# Designing a minibinder against a DUF2712 domain-containing protein

The target is a DUF2712 domain-containing protein.

Target sequence: MRNIKKMIVVGFTLGMLTASTTVFANTREFIFHMDQSYLHGTNNYNTGYVASKNDNEQAAYITVSKFERSNNAIVSMWVSPAGRASTELTDPWSWQSTQPRKRLQYAVQRKKGDTHQLSAEQFRSGTAVLSGKWTP

Starting binder: SEEQKRIIGAIFQFLHFFKHNHGGGDPDELVPPKFKAALVARAKKVLRQRGVTNPEFTAIVADSSKYTRRELLERLNALADKLD

Computed backbone of the complex, before any changes:
């Protein structure tokens, strides 16, 4: 219950608005603030990284439309089951700038209704703030 | 250049693979030769996925068992810095 309340509270502000729109589109806008820590071990400024799959297509899609970095920061992203950031349902892909919509094929079969998260890892000594949209 | 950015992306996609699959051992031990085929295959995959080639990256991975885990990471980071 406490973890459920915590997850609901973290996603509540975005989840309430996103649930109204993502039930039909299931694409979420995300923001990651990446320092030398991983996503699941960083601050509370990260938003939009949990979403439920709304189809049976065996791919997720990520578009990074804004990428600000200090130094030579490079961010790897992949899709995980919600709450299991280290589990790689897709191979990772790396960003050091904006990129067109990227298709990430699921290596393990996924179904409509599965709850996923976008996971991220930063590899260099700098920082990055990146945002865009993704479809689980 | 955009080609150089794609090569750097391939290097760090490879480093993600290495850290999470083969990099958890002692950083001062040589990369076990038994990992070479998997590492070479992954290097080819990440370059193919990005439509690029880089002979230096390919050579470093082909010689991976000559390096400790730490040295492999350092060499690939140094290559990325040279391209960046």
């Amino acid at each position: 219950m406490r973890n459920i309340k915590k997850m609901i509270v973290v996603g509540f502000t975005l989840g309430m608005l996103t649930a109204s729109t993502t039930v039909f589109a299931n694409t979420r806008e995300f923001i990651f603030h990446m320092d030398q820590s991983y996503l699941h071990g960083t601050n509370n400024y990260n938003t939009g990284y949990v979403a439920s799959k709304n189809d049976n297509e065996q791919a997720a899609y990520i578009t990074v439309s804004k990428f600000e970095r200090s130094n030579n920061a490079i961010v790897s992203m992949w899709v995980s089951p919600a709450g299991r950031a280290s589990t790689e349902l897709t191979d990772p892909w790396s960003w050091q700038s904006t990129q067109p919509r990227k298709r990430l094929q699921y290596a393990v079969q996924r179904k409509k209704g599965d709850t996923h998260q976008l996971s991220a890892e930063q590899f260099r000594s700098g920082t990055a703030v990146l945002s865009g949209k993704w479809t689980p | 250049s955009e080609e150089q950015k794609r090569i750097i992306g391939a290097i760090f996609q490879f480093l993600h693979f290495f850290k999470h699959n083969h990099g958890g051992g002692d950083p001062d031990e040589l990369v076990p030769p038994k990992f070479k085929a998997a590492l070479v295959a992954r290097a080819k995959k990440v370059l193919r996925q990005r439509g690029v080639t880089n002979p230096e990256f390919t050579a470093i991975v082909a010689d991976s068992s000559k390096y400790t885990r730490r040295e492999l990471l350092e060499r690939l980071n140094a290559l990325a810095d040279k391209l960046d």

All structures and binding effects here are computed predictions, not measurements.

## Trial 1: I to V at position 8, F to N at 12, Q to N at 13

On the binder's first helix, I8 touches target Q96, F12 lies against target I74, F123 and R124, and Q13 meets target P92 and W93. The three replacements are predicted to render the binder far more potent, and this becomes the current lead.

V8 adds contact with target I74, N12 hydrogen-bonds to target S76 and S94, and N13 keeps a bond to the target's P92 backbone. Pairing an amide with two serines plausibly helps, though no replacement is tested alone.

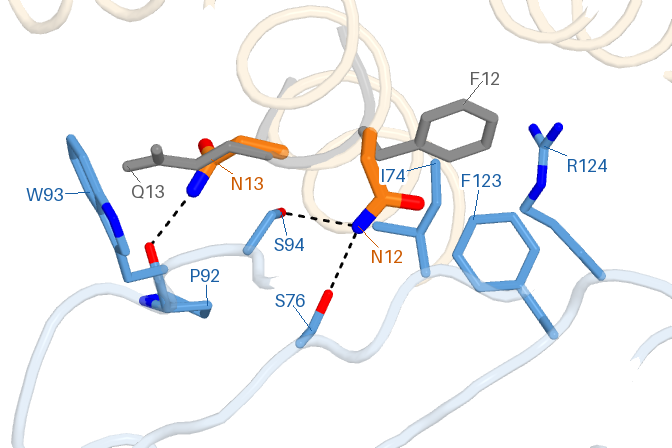
F to N at position 12 and Q to N at 13 (old gray, new orange), with target residues including S76, P92 and S94 in blue. Throughout, dashed lines are the polar contacts of just the one model drawn; the discussion ignores those that don't recur across predictions.

## Trial 2: H to N at position 20

Binder H20 hydrogen-bonds to target E121. With asparagine there, the modelled hold loosens sharply. N20 only grazes target E88 and E121, so it is probably too short to keep the bond.

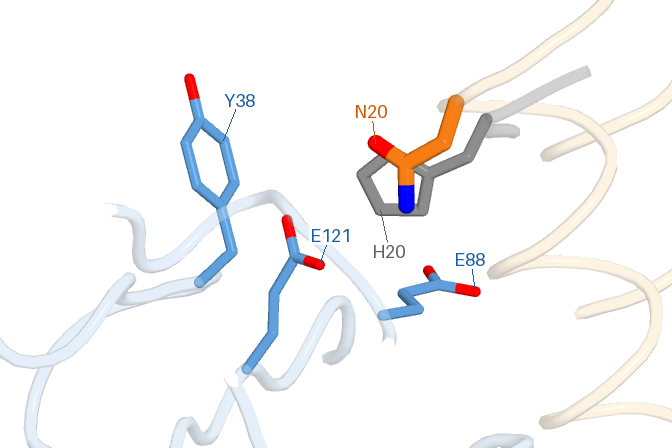
H to N at position 20, with target Y38, E88 and E121.

## Trial 3: D to R at position 81, D to G at 84

At the binder's C-terminal end, D81 and D84 form salt bridges with target R124 and R69, respectively. Replacing both greatly decreases predicted affinity. No reliable complex emerges, but removing two acids and facing arginines with another arginine is likely unfavorable.

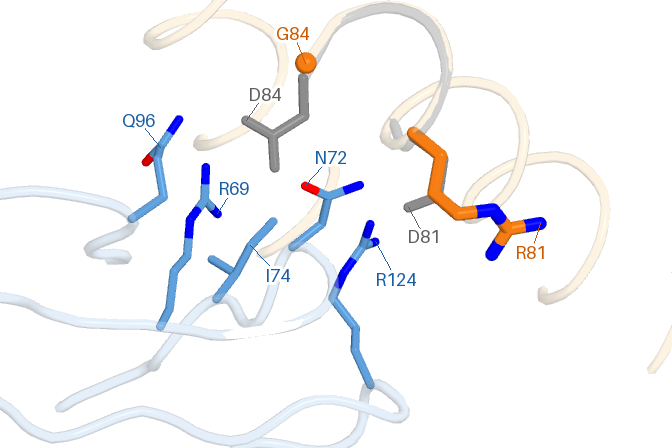
D to R at position 81 and D to G at 84, overlaid on the earlier pose, with target R69, N72 and R124.

## Trial 4: L to F at position 15, R to D at 42, R to K at 50

Binder L15 touches target F123; on the second helix, R42 pairs with target D91 and R50 rests on target W93. If all three are replaced, the design is expected to bind far worse. Its placement is uncertain, though repulsion between binder D42 and target D91 could contribute.

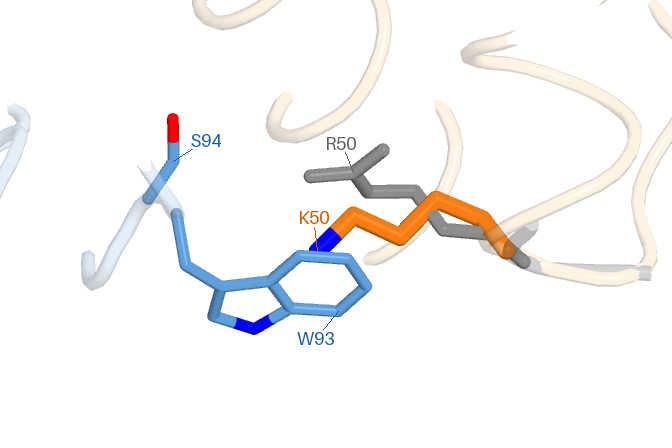
R to K at position 50, overlaid on the earlier pose, with target W93 and S94.

## Trial 5: V to I at position 8, H to Y at 20

Binder V8 contacts target I74 and Q96, while H20 bonds to target E121. These replacements render the binder far less potent in the prediction, with no dependable geometry. Isoleucine fitted the starting complex, so I suspect the bulky tyrosine, without being able to separate them.

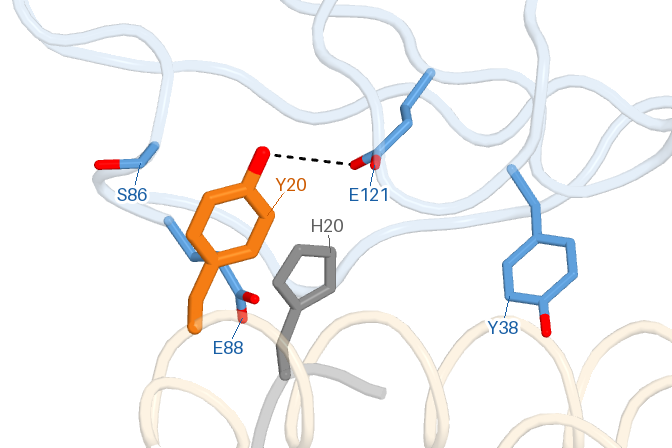
H to Y at position 20, with target Y38, E88 and E121.

## Trial 6: R to N at position 50

Binder R50 lies against target W93. Provided asparagine takes its place, the predicted hold tightens, and this becomes the current lead.

N50 keeps that contact. Binder R6 now also reaches target W93, N13 bonds to target S94, and Q49 leaves the tryptophan to bond with target D91. The shorter side chain may let its neighbors settle.

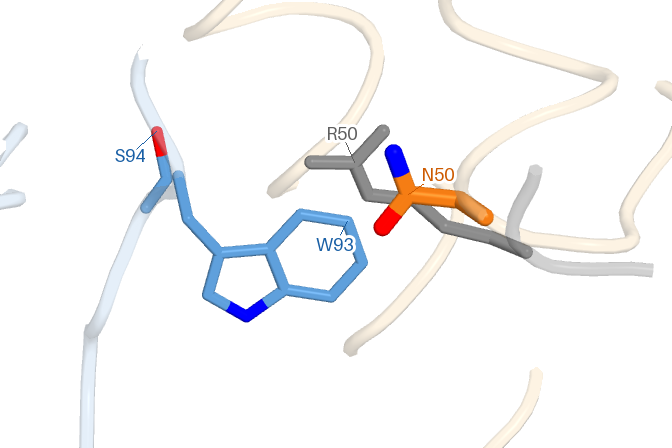
R to N at position 50, with target W93 and S94.

## Trial 7: N to S at position 12, L to F at 15, D to H at 81

Binder N12 bonds to target S76 and S94, L15 touches target F123, and D81 engages target N72 and R124. The combined change greatly decreases computed affinity. The arrangement is unresolved; serine may not span both hydroxyls, and histidine lacks the negative charge for the salt bridge.

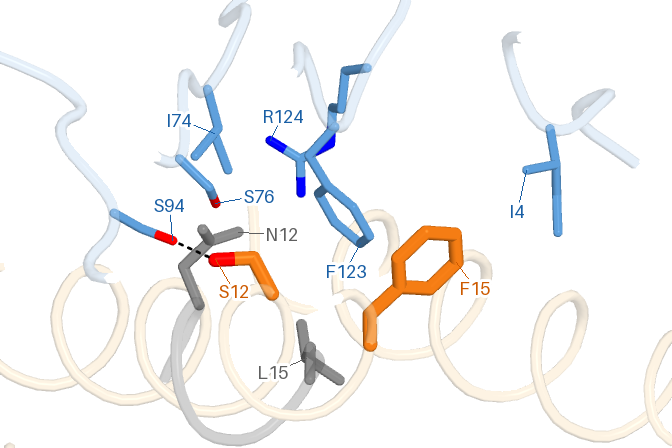
N to S at position 12 and L to F at 15, with target S76, S94 and F123.

## Trial 8: R to L at position 6, L to F at 15, K to N at 19

Binder R6 and L15 rest on target W93 and F123, and K19 forms a salt bridge with target E121. With these replacements, binding is predicted to be much worse. No trustworthy contacts are available. Losing the bridge may matter, and F15 recurs in poorer variants, though never alone.

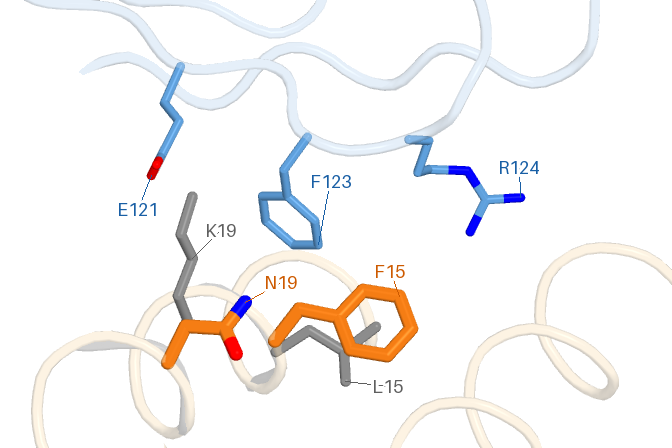
K to N at position 19 and L to F at 15, overlaid on the earlier pose, with target E121, F123 and R124.

## Trial 9: N to R at position 12, K to P at 19

Binder N12 links target S76 and S94, and K19 pairs with target E121. Replacing them leaves the modelled binder far less potent, and it cannot be placed reliably. Arginine probably crowds the serine site, while proline tends to break helices.

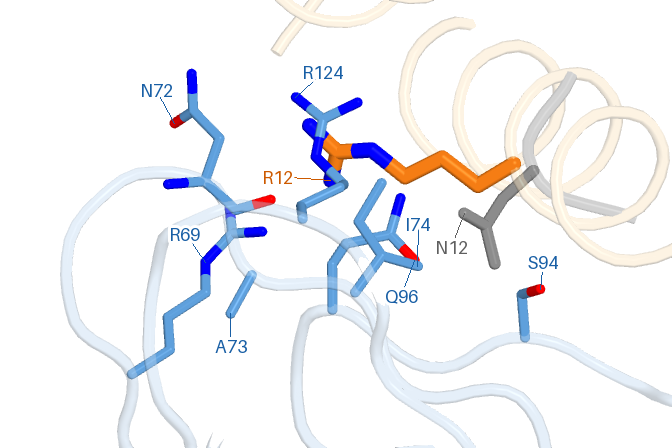
N to R at position 12, overlaid on the earlier pose, with target I74, S94 and R124.

## Trial 10: R to Y at position 6, L to W at 15

Binder R6 touches target W93, and L15 touches target F123. With both aromatics present, the hold is expected to loosen greatly.

Y6 stays on target W93, but W15 shifts to target R124. Binder H16 gains contact with target F123 and loses its bond to target E121, suggesting that added bulk disturbs the polar network.

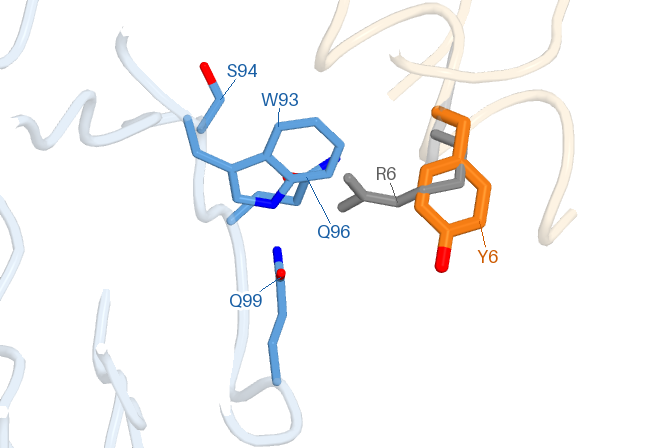
R to Y at position 6, with target W93, S94 and Q96.

## Trial 11: R to N at position 6, N to W at 77

Binder R6 sits against target W93, and N77, on the fourth helix, bonds to target R124. Changing both lowers predicted affinity steeply. Without a credible complex, I can only suggest that N6 falls short or W77 is too large.

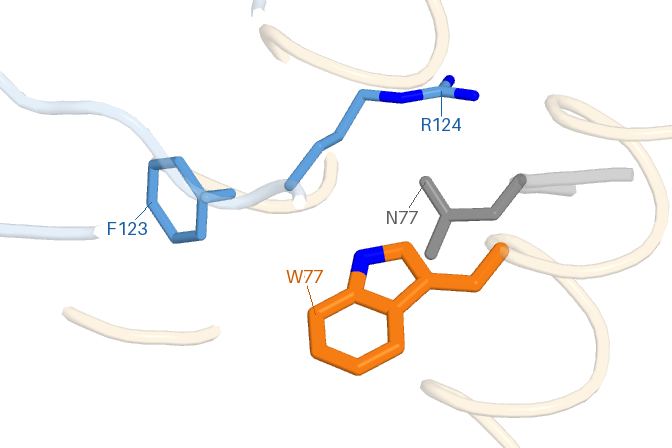
N to W at position 77, with target F123 and R124.

## Trial 12: L to Y at position 15, H to Y at 16, D to T at 81

Binder L15 contacts target F123, H16 bonds to target E88 and E121, and D81 holds target N72 and R124. If these replacements are made, computed binding is far worse. The docking is uncertain; disrupting two polar sites at once is a plausible cause.

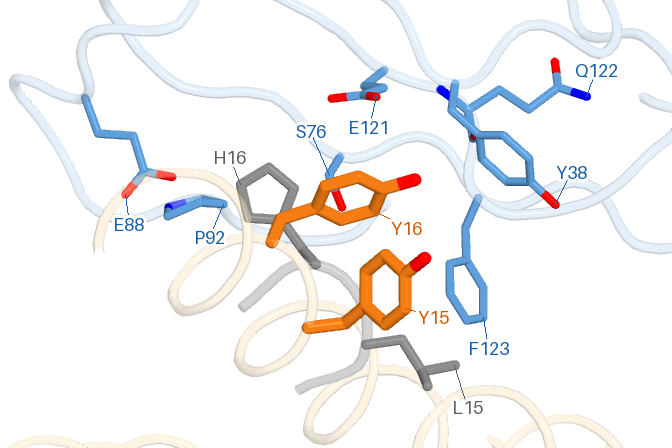
L to Y at position 15 and H to Y at 16, with target E88, E121 and F123.

## Trial 13: N to E at position 13, K to I at 45, D to N at 84

Binder N13 bonds to target S94, while K45 and D84 form salt bridges with target D91 and R69. The replacements are predicted to render the binder less potent.

E13 bonds to both backbone and side chain of target S94, and N84 bonds to target R69 and N72, but I45 finds no stable partner. The two lost bridges may outweigh the new hydrogen bonds.

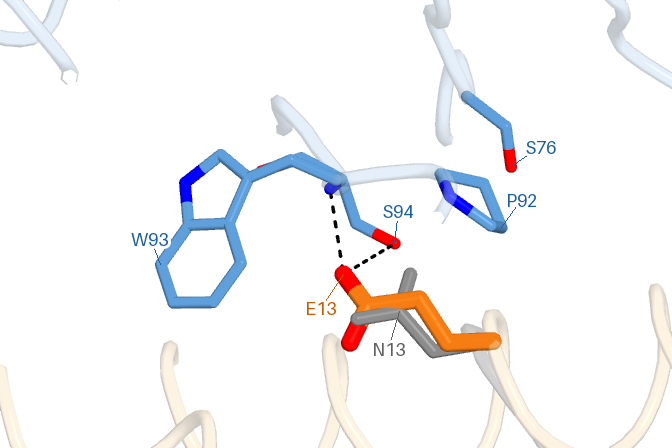
N to E at position 13, with target P92, W93 and S94.

## Trial 14: H to F at position 16

Binder H16 nestles against target W78 and P92 and bonds to target E88 and E121. With phenylalanine present, the predicted hold loosens greatly. F16 touches all of these, plus target S76 and F123, but cannot hydrogen-bond. Broader packing apparently does not compensate for leaving the carboxylates without this donor.

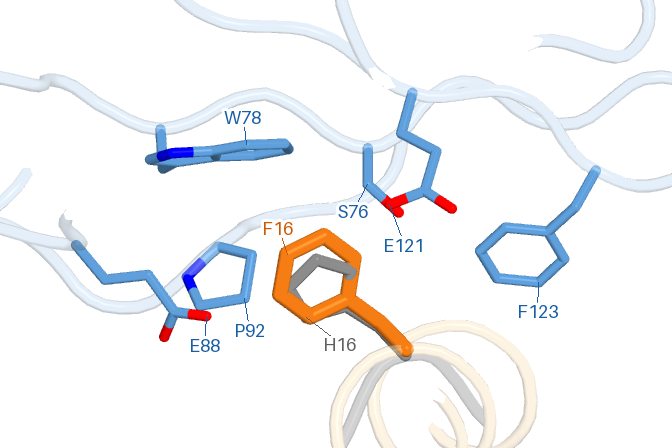
H to F at position 16, with target W78, E88, P92 and E121.

## Trial 15: N to L at position 50

Binder N50 contacts target W93. The change to leucine greatly decreases expected affinity and yields no convincing complex. Leucine would ordinarily suit a tryptophan, so the contacts do not explain this result.

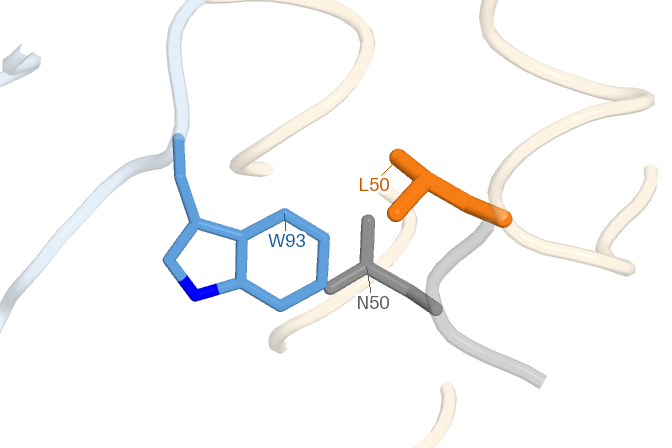
N to L at position 50, with target W93.

## Trial 16: K to R at position 19, N to S at 77

Binder K19 pairs with target E121, and N77 bonds to target R124. If both are replaced, the design is predicted to bind about equally well, and the current lead stays.

R19 lacks the salt bridge but takes over target F123 from binder L15, while S77 scarcely reaches target R124. The new packing may offset the lost bonds.

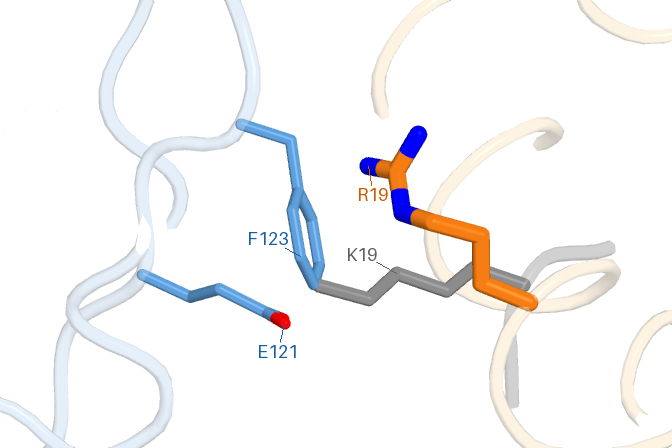
K to R at position 19, with target E121 and F123.

## Trial 17: N to D at position 13, K to R at 19

Binder N13 bonds to target S94, and K19 bridges to target E121. These replacements render the binder more potent in the prediction, making this the current lead.

D13 bonds to both backbone and side chain of target S94. R19 again takes over target F123, this time keeping the salt bridge. Either replacement, or both, could account for the gain.

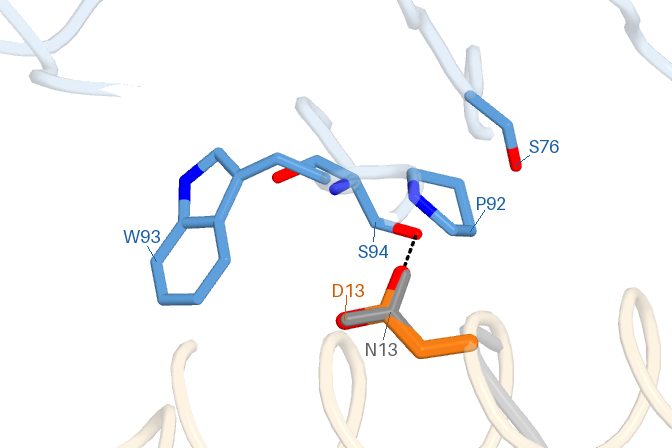
N to D at position 13, with target S76, P92, W93 and S94.

## What the target wants

The best design comes from trial 17 and carries V8, N12, D13, R19 and N50. It is predicted to bind far better than the start, with a confidently modelled interface.

Final binder: SEEQKRIVGAINDFLHFFRHNHGGGDPDELVPPKFKAALVARAKKVLRQNGVTNPEFTAIVADSSKYTRRELLERLNALADKLD

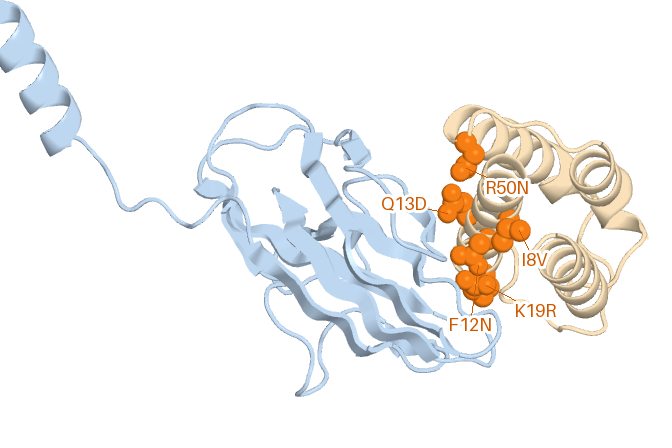
The final complex, with the target pale blue, the binder pale orange and side chains that differ from the start as orange spheres.

The predictions favor a polar face on the binder's first helix: compact N12 and D13 at the target's serines, H16 bonding to target E88 and E121, and H20 and a positive residue at 19 facing target E121. Single replacements give the clearest support to the two histidines and to the small, polar N50 beside target W93.

With less certainty, since these positions changed only in groups, they favor binder K45 opposite target D91, and acids at binder positions 81 and 84 opposite target R124 and R69.

They disfavor phenylalanine at binder position 16, asparagine at 20 and leucine at 50, and probably also aromatics at 15, proline in the first helix and charge reversals at salt bridges.